# Reading a Binder Interface on a MarR-Family Regulator

The target is a DNA-binding MarR family transcriptional regulator from Geodermatophilaceae; the chain shown may be one domain of it. The binder is a 75-residue miniprotein.

Target sequence: MGPLPAETWLRIVQVHDRISHRVDSALHHRHGVSLTGFEALRRIAEAPGERASMGEVADALGMSRAAVTSTINRLVADGLVVRERSQEDRRLLHARLTPVGRERFAAAAHTHDDLVAHLLTLLGDDAPVVTDALARVSAAARTRR

Starting binder sequence: MTRDERFLIDLAEEIYRDQQRLARAEAAVAAGDDDYREYLYGGYFSLRAQRHRLQIKLDFLPRLARRIAEARRRQ

Folding the sequences together gives this model.
């Protein structure tokens, strides 16, 4: 008797939850940044000009505007980002990496990527099959807004 | 011990650890700990999201226990 579909779903939740907590702990310990803060930094770092609007960060992370504001406030307090107004529309606020923020993001990204890769080596030869299967499900389950 | 029985033990241990982690986070938020401010808002580690993921695990336990009991009756 094969696994229940609900078991597969639970395993996906478990893996993501365990890895996310492990990474969050490592980022806090080594770099003083939460996983959420790191994900915001990454979105800003990968945006054109290393800046992104509050809406762009919120959409990318699946977070409310209030949650993004709270996250960005902490990053500003830590000197990792600055807020600026858009020249095109002064009602829009962008977050931009500082030089310290860029250095912190790069160090945190190495920690994040190394730990995720290490934990996923347990897939061994199954990694391509698992990745492909998850990609098919992800594509079929894509959320429209 | 079967795979499902090992899974049940592992899941129960995880639920216990998650309950302890959530209780600590709730207490820290209630105490006004600045390191836990983001837990008040939306996002992956918010208290609401953590409670939801814990509930998914709790809801699965009786289904797994039933599957184990059914398998034992067939032996």
């Amino acid at each position: 008797m094969g696994p229940l579909p609900a078991e597969t779903w639970l395993r996906i939740v478990q893996v993501h939850d365990r890895i996310s907590h492990r990474v969050d702990s490592a980022l806090h310990h080594r770099h003083g940044v939460s996983l959420t803060g790191f994900e915001a930094l990454r979105r800003i770092a990968e945006a054109p000009g290393e800046r992104a609007s509050m809406g762009e960060v919120a959409d990318a992370l699946g977070m409310s505007r209030a949650a993004v504001t709270s996250t960005i406030n902490r990053l500003v307090a830590d000197g990792l980002v600055v807020r600026e107004r858009s020249q095109e529309d002064r009602r829009l606020l962008h977050a931009r990496l500082t030089p310290v923020g860029r250095e912190r993001f790069a160090a945190a990204a190495h920690t994040h990527d190394d730990l995720v890769a290490h934990l996923l080596t347990l897939l061994g030869d199954d990694a391509p099959v698992v990745t492909d299967a998850l990609a098919r499900v992800s594509a079929a389950a894509r959320t429209r807004r | 011990m079967t795979r499902d029985e090992r899974f049940l033990i592992d899941l129960a241990e995880e639920i216990y650890r998650d309950q302890q982690r959530l209780a600590r986070a709730e207490a820290a938020v209630a105490a006004g700990d600045d390191d836990y401010r983001e837990y008040l808002y939306g996002g992956y580690f918010s208290l609401r999201a953590q409670r939801h993921r814990l509930q998914i695990k709790l809801d699965f336990l009786p289904r797994l226990a039933r599957r184990i009991a059914e398998a034992r009756r067939r032996q």

The binder sat mainly against a helical stretch of the target running from about Ala6 to His28, with further contacts near Leu35 and from Ala67 to Arg74. This surface mixes nonpolar patches, such as Ala6 and Leu10, with charges: Glu7, Asp17 and Asp24 are acidic, while Arg11, Arg18 and Arg74 are basic. The binder met it with two helices and the loop between them.

All structures and binding effects here are computed estimates, still to be confirmed by experiment.

## 1. Phe7→Gln + Tyr41→Asp

Phe7, on the binder's first helix, lay against target Glu7, Leu10 and Arg11. Tyr41, in the loop, rested on target Ala67 and Ser70. With both substitutions, predicted affinity was essentially unchanged, so the current lead stayed as it was. Gln7 formed a hydrogen bond to target Arg11 but lost the broader contact, and Asp41 touched only Ala67. The new polar bond may have offset the lost nonpolar contact.

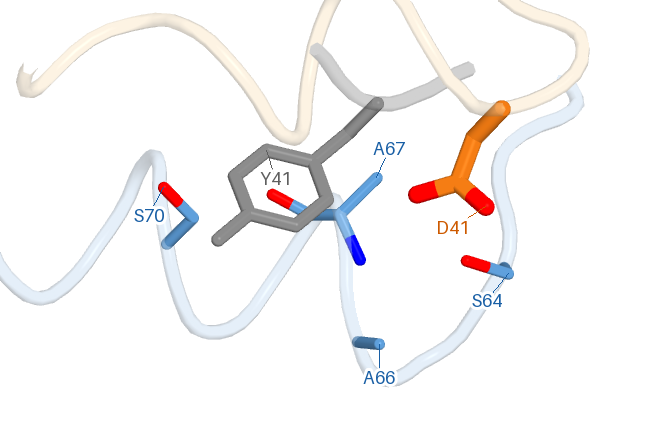
Close-up of Tyr41→Asp near target Ser64, Ala66, Ala67 and Ser70, with the old side chain gray, the new one orange and the target's residues blue. Only one of the repeated predictions is pictured each time, with dashes for its possible hydrogen bonds; the text goes by what most predictions agree on, which may be fewer bonds.

## 2. Tyr39→Asp + Ile68→Val

Neither Tyr39, in the loop, nor Ile68, on the second helix, had a steady contact with the target. This mutant was a far better predicted binder, and both substitutions were carried forward. Asp39 gained a hydrogen bond to target Thr36, whereas Val68 still touched nothing. Nearby, the binder's Arg37 now formed a salt bridge with target Asp24, and Glu38 reached Ser70 and Arg74. A small, acidic residue probably suits this polar spot better than a bulky ring, though the pair was not separated.

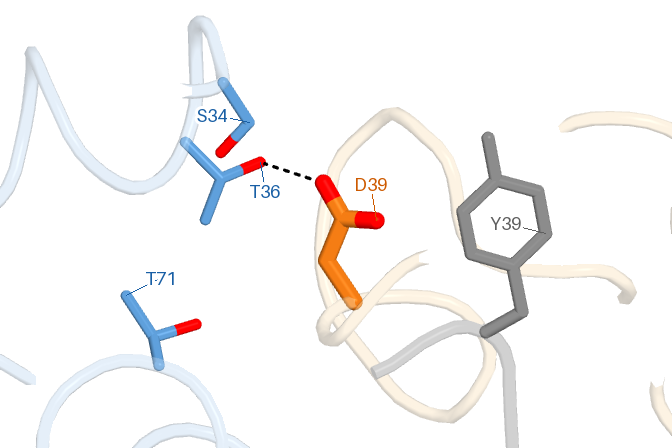
Close-up of Tyr39→Asp with target Ser34, Thr36 and Thr71, the old binder laid onto the new pose.

## 3. Phe45→Val + Phe60→Trp

In the loop, Phe45 was in contact with target Ser20, His21, Asp24 and Leu35. Phe60, on the second helix, covered target Leu4, Ala6, Glu7 and Leu10. Predicted affinity decreased sharply, and the lead was kept. Val45 lost every steady contact, while Trp60 held on to Ala6, Glu7 and Leu10. The binder also shifted, and Asp39 let go of Thr36. Valine may simply be too small to fill the space of Phe45, but the effect of Trp60 remains unknown.

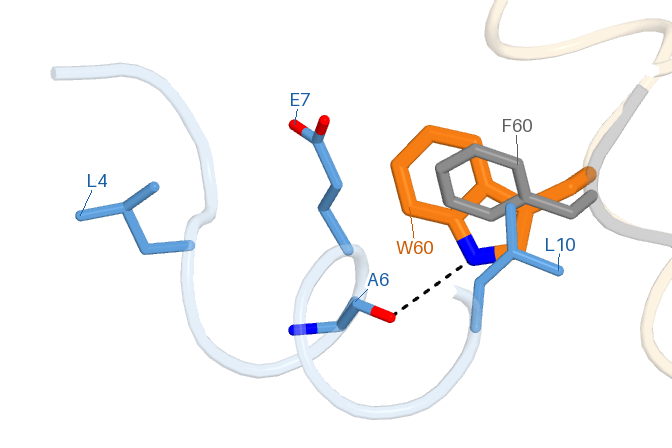
Close-up of Phe60→Trp with target Leu4, Ala6, Glu7 and Leu10.

## 4. Arg37→Gln + Asp39→Pro

These neighbors in the loop held two polar contacts: Arg37 a salt bridge with target Asp24, and Asp39 a hydrogen bond to target Thr36. The mutant was a far poorer predicted binder and was set aside. Gln37 only grazed Thr36, Ser70 and Thr71, Pro39 only grazed Asp24, and the pose moved. A likely reason is that neither newcomer carries a charge.

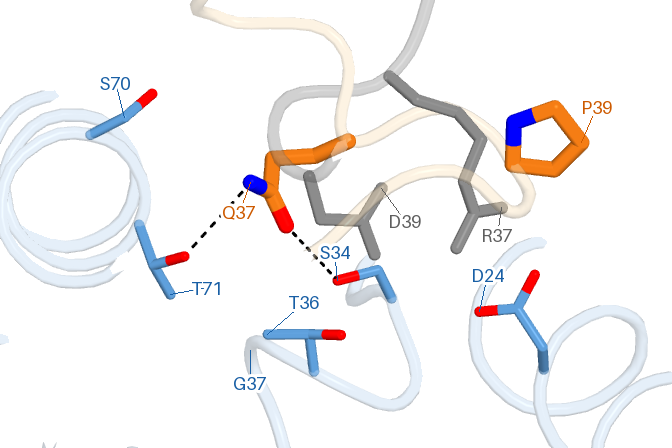
Close-up of Arg37→Gln and Asp39→Pro with target Asp24, Ser34, Thr36, Gly37, Ser70 and Thr71.

## 5. Arg37→Met + Arg67→Asn

Arg37 again supplied the salt bridge to target Asp24. Arg67, near the end of the second helix, used its side chain to hydrogen-bond to the backbone of target Met1 and Gly2, and also touched Met1, Pro3 and Leu4. Predicted affinity fell by a large margin; the lead did not change. Both new residues were left without steady contacts. Methionine has no charge to offer Asp24, and asparagine is shorter than arginine as well as uncharged, which may explain the loss.

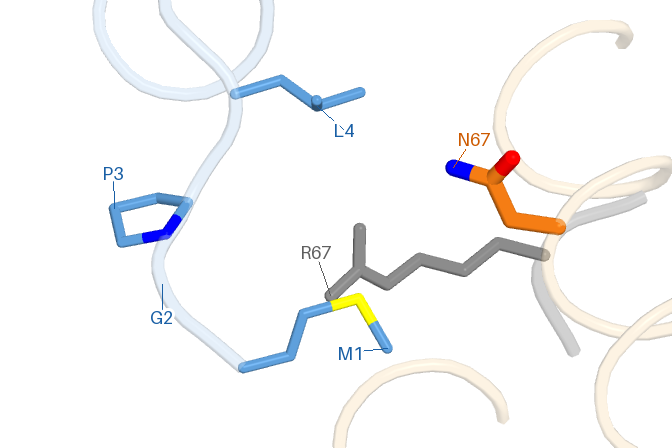
Close-up of Arg67→Asn with target Met1, Gly2, Pro3 and Leu4.

## 6. Glu14→Arg + Gly42→Ala

Glu14, on the first helix, made a hydrogen bond to target Gln14 and a salt bridge with target Arg18, despite lying close to the like-charged Asp17. Gly42, in the loop, made only slight contact with target Met63 and Ala67. The result was a far poorer predicted binder, and the lead stood. No trustworthy pose emerged, so new contacts cannot be read. Arginine at 14 would probably repel Arg18 where glutamate attracted it.

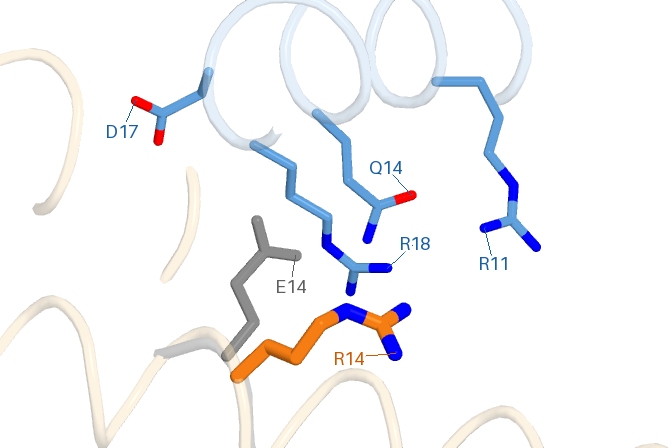
Close-up of Glu14→Arg with target Arg11, Gln14, Asp17 and Arg18, the variant laid onto the earlier design's pose.

## 7. Tyr44→Val + Ile56→Val

Tyr44, in the loop, hydrogen-bonded to target His16 and Asp17 and lay against His16 and Ser20. Ile56, on the second helix, touched target Val13. Predicted affinity increased clearly, and this mutant became the current lead, with both valines added to Asp39 and Val68. Val44 kept only His16, while Val56 met Leu10 as well as Val13. Elsewhere, Arg67 gained a salt bridge with target Glu7. Extra nonpolar contact may have helped, but the contacts do not fully explain a gain that came with lost hydrogen bonds.

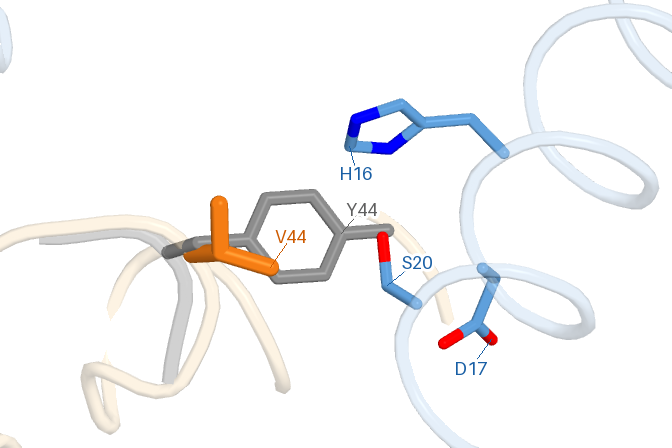
Close-up of Tyr44→Val with target His16, Asp17 and Ser20.

## 8. Glu38→Met + Tyr41→Phe

Glu38, in the loop, formed a hydrogen bond to target Ser34 and touched Ser70, Thr71 and Arg74. Tyr41 made only passing contact with target Ala67. This was a far poorer predicted binder, so neither substitution was kept. Met38 retained only Ser70, Phe41 was no more engaged than tyrosine had been, and Asp39 lost Thr36. Methionine's lack of charge and polarity probably suits this polar patch badly.

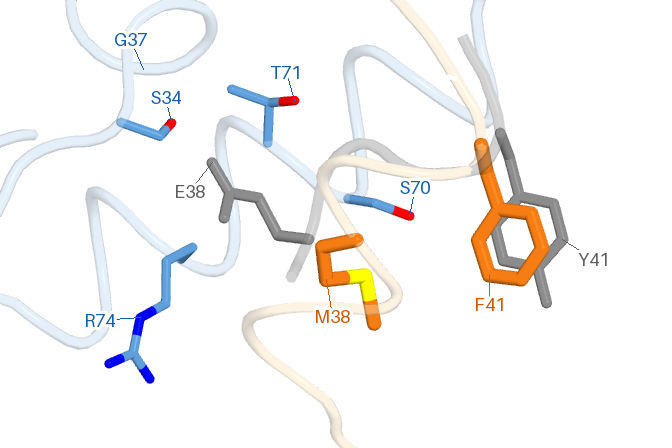
Close-up of Glu38→Met and Tyr41→Phe with target Ser34, Gly37, Ser70, Thr71 and Arg74.

## 9. Glu14→Gln + His52→Phe

Glu14 still bridged to target Arg18 and bonded to Gln14. His52, on the second helix, only skimmed target Trp9. Predicted affinity dropped steeply, leaving the lead in place. Once more the pose was too uncertain to read contacts from. Glutamine is close to glutamate in size but uncharged, so a missing attraction to Arg18 is a plausible cause.

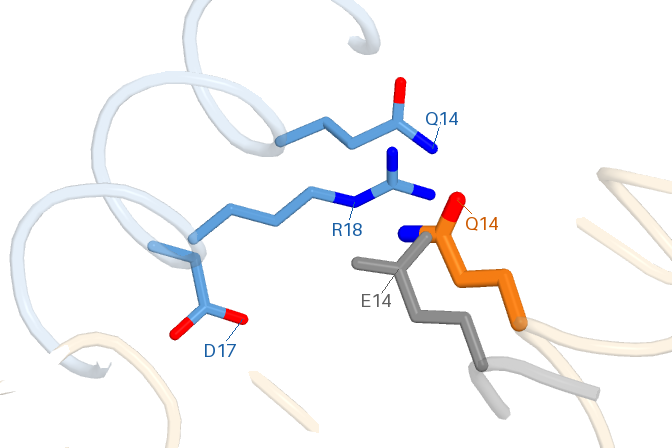
Close-up of Glu14→Gln with target Gln14, Asp17 and Arg18, the variant laid onto the earlier design's pose.

## 10. Asp39→Val + Phe45→Glu

Asp39 held its hydrogen bond to target Thr36, and Phe45 its contacts with Ser20, His21, Asp24 and Leu35. The mutant was a much poorer predicted binder, and the lead remained. Val39 had no steady contact. As the pose shifted, Glu45 turned up beside target Met63 and Ser64, with a hydrogen bond to Ser64, and Arg37 lost Asp24. A charged side chain probably cannot replace an aromatic one beside Leu35.

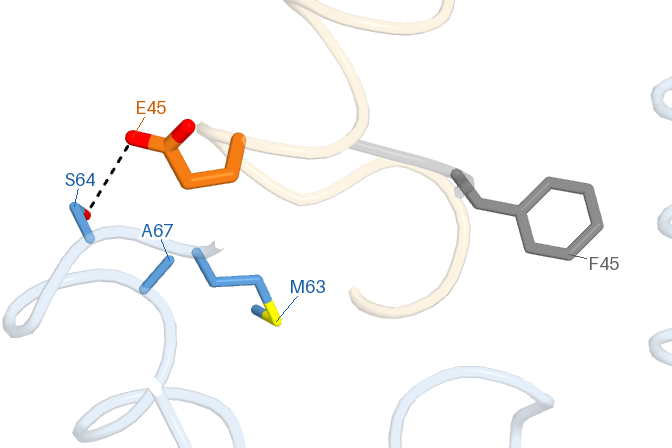
Close-up of Phe45→Glu with target Met63, Ser64 and Ala67, the old binder laid onto the new pose.

## 11. Arg21→Gly + Phe60→Ala

Arg21, on the first helix, hydrogen-bonded to target His21 and lay along it. Phe60 covered target Ala6, Glu7 and Leu10. Together the substitutions lowered predicted affinity greatly, and neither was adopted. Gly21 touched nothing steadily, and Ala60 reached only Leu10. Both replacements are much smaller, which likely left surface uncovered.

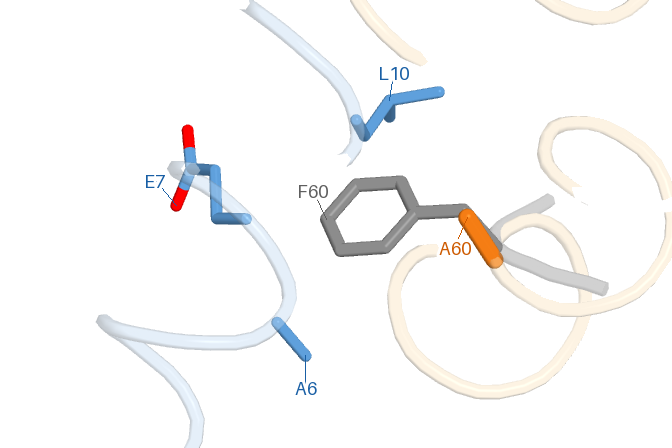
Close-up of Phe60→Ala with target Ala6, Glu7 and Leu10.

## 12. Phe60→Pro + Arg67→Pro

Both positions lie on the second helix: Phe60 against target Ala6, Glu7 and Leu10, and Arg67 in its salt bridge with target Glu7. The double proline mutant was a far poorer predicted binder; the lead was retained. Pro60 kept only Leu10, and Pro67 had no steady contact. Proline offers neither the aromatic ring lost at 60 nor the charge lost at 67, a probable reason for the drop.

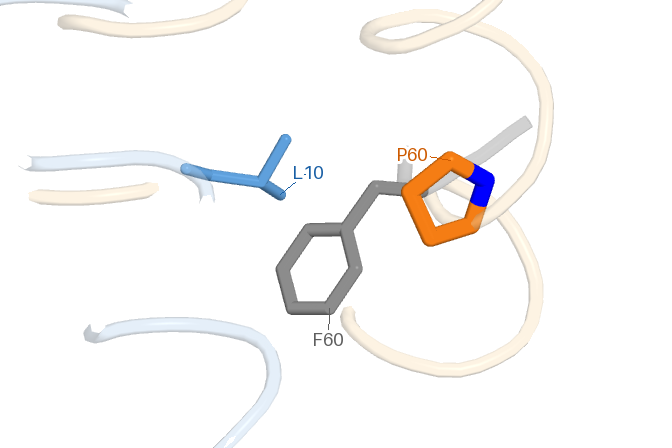
Close-up of Phe60→Pro with target Leu10, the old binder laid onto the new pose.

## 13. Glu13→Gln + Asp39→Tyr

Glu13, on the first helix, had no steady contact with the target, while Asp39 bonded to Thr36. The second substitution restored the starting residue at 39. Predicted affinity decreased by a wide margin, and Asp39 stayed in the lead. Gln13 and Tyr39 both lacked steady contacts. Arg37 lost Asp24, and Glu38 lost Ser70 and Thr71, although Tyr41 gained Ala66 and Ala67. Tyrosine's bulk and missing charge may again have been a poor match here.

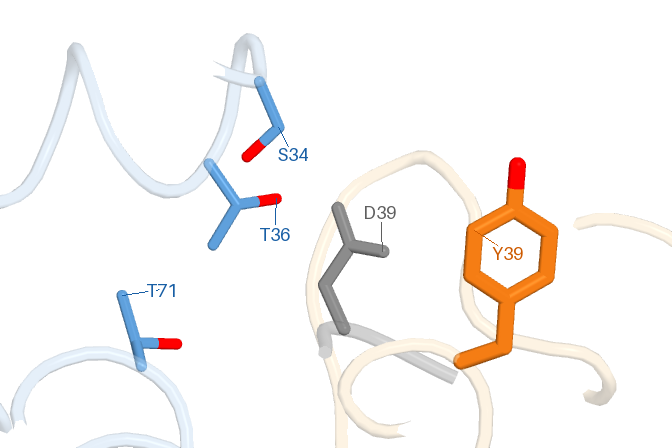
Close-up of Asp39→Tyr with target Ser34, Thr36 and Thr71.

## 14. Glu14→Asp + Glu38→Lys

Glu14 contacted target Gln14 and Arg18, as before, and Glu38 contacted Ser34, Ser70, Thr71 and Arg74. The outcome was a far poorer predicted binder, and the lead was unaltered. Asp14 preserved the hydrogen bond and the salt bridge. Lys38, however, kept only Arg74, a like charge, while Arg37 and Asp39 lost their partners. Repulsion between Lys38 and Arg74 is the likelier culprit, though Asp14 cannot be cleared.

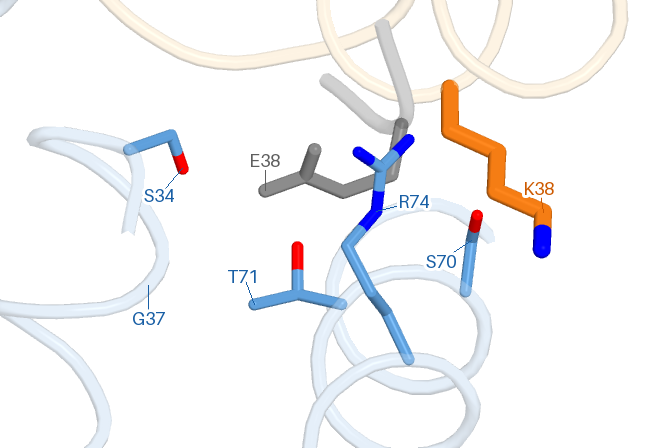
Close-up of Glu38→Lys with target Ser34, Gly37, Ser70, Thr71 and Arg74.

## 15. Glu14→Arg + Arg53→Phe

Glu14 paired with target Arg18. Arg53, on the second helix, formed a salt bridge with target Asp17 and touched Val13. Predicted affinity was far lower with both replaced, so the lead carried on. The pose could not be trusted, which hides any new contacts. Each substitution removes a charge that had an opposite partner on the target, a reasonable explanation for the pair.

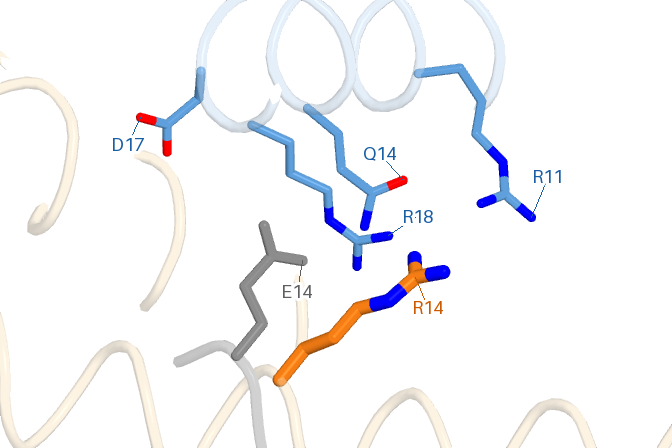
Close-up of Glu14→Arg with target Arg11, Gln14, Asp17 and Arg18, the variant laid onto the earlier design's pose.

## 16. Lys57→Leu + Arg63→Leu

Lys57, on the second helix, combined contact with target Leu10 and a salt bridge to Asp17. Arg63, further along, lay against target Ala6. This mutant proved a far poorer predicted binder and was not taken up. Leu57 kept Leu10 but not the salt bridge, Leu63 lost its contact, and the pose shifted. Leucine's lack of charge probably matters most beside Asp17.

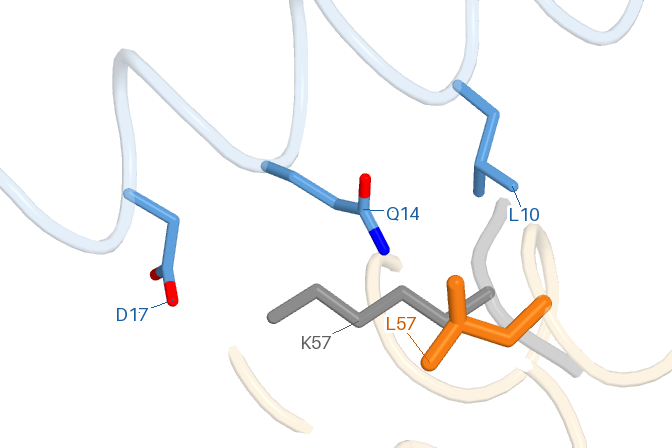
Close-up of Lys57→Leu with target Leu10, Gln14 and Asp17.

## The best design overall

The overall best was the mutant from trial 7, a far better predicted binder than the starting design. It differs by Tyr39→Asp, Tyr44→Val, Ile56→Val and Ile68→Val.

Final binder sequence: MTRDERFLIDLAEEIYRDQQRLARAEAAVAAGDDDYREDLYGGVFSLRAQRHRLQVKLDFLPRLARRVAEARRRQ

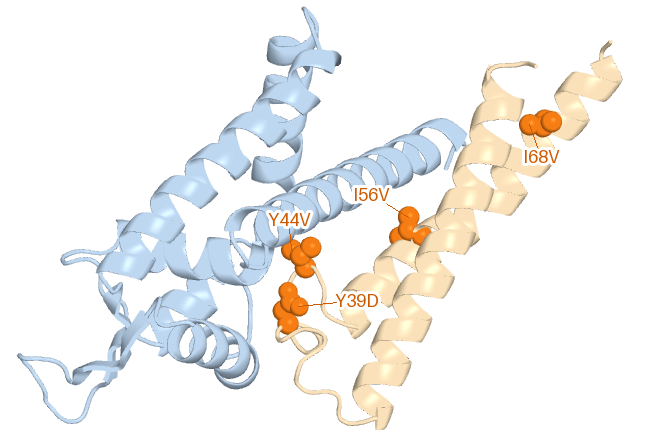
The whole final complex, with the target pale blue, the binder pale orange and the side chains that differ from the start shown as orange spheres.

## What this target wants from a binder

Every trial changed two residues, so these lessons describe what the predictions favor, not proven single effects.

On the first helix, they favor glutamate at 14, facing target Arg18. Arginine, glutamine and aspartate there all came with large losses, though always beside a second change. Arg21, near target His21, also looks worth keeping.

In the loop, they favor an alternating set of charges: Arg37 for Asp24, Glu38 for the patch around Ser34 and Arg74, and Asp39 for Thr36. Uncharged replacements at these positions, or lysine at 38, accompanied large drops. Phe45 appears to need its aromatic bulk, since neither valine nor glutamate kept its contacts.

On the second helix, Phe60 covers Ala6, Glu7 and Leu10; alanine and proline covered less, while tryptophan was never tested apart from the loss of Phe45. Arg53 and Lys57 suit Asp17, and Arg67 suits Glu7. Valine at 44 and 56 was favored as a pair.

The things to avoid are like charges beside Arg18 or Arg74, small residues in place of Phe45 or Phe60, and uncharged ones where a salt bridge already exists.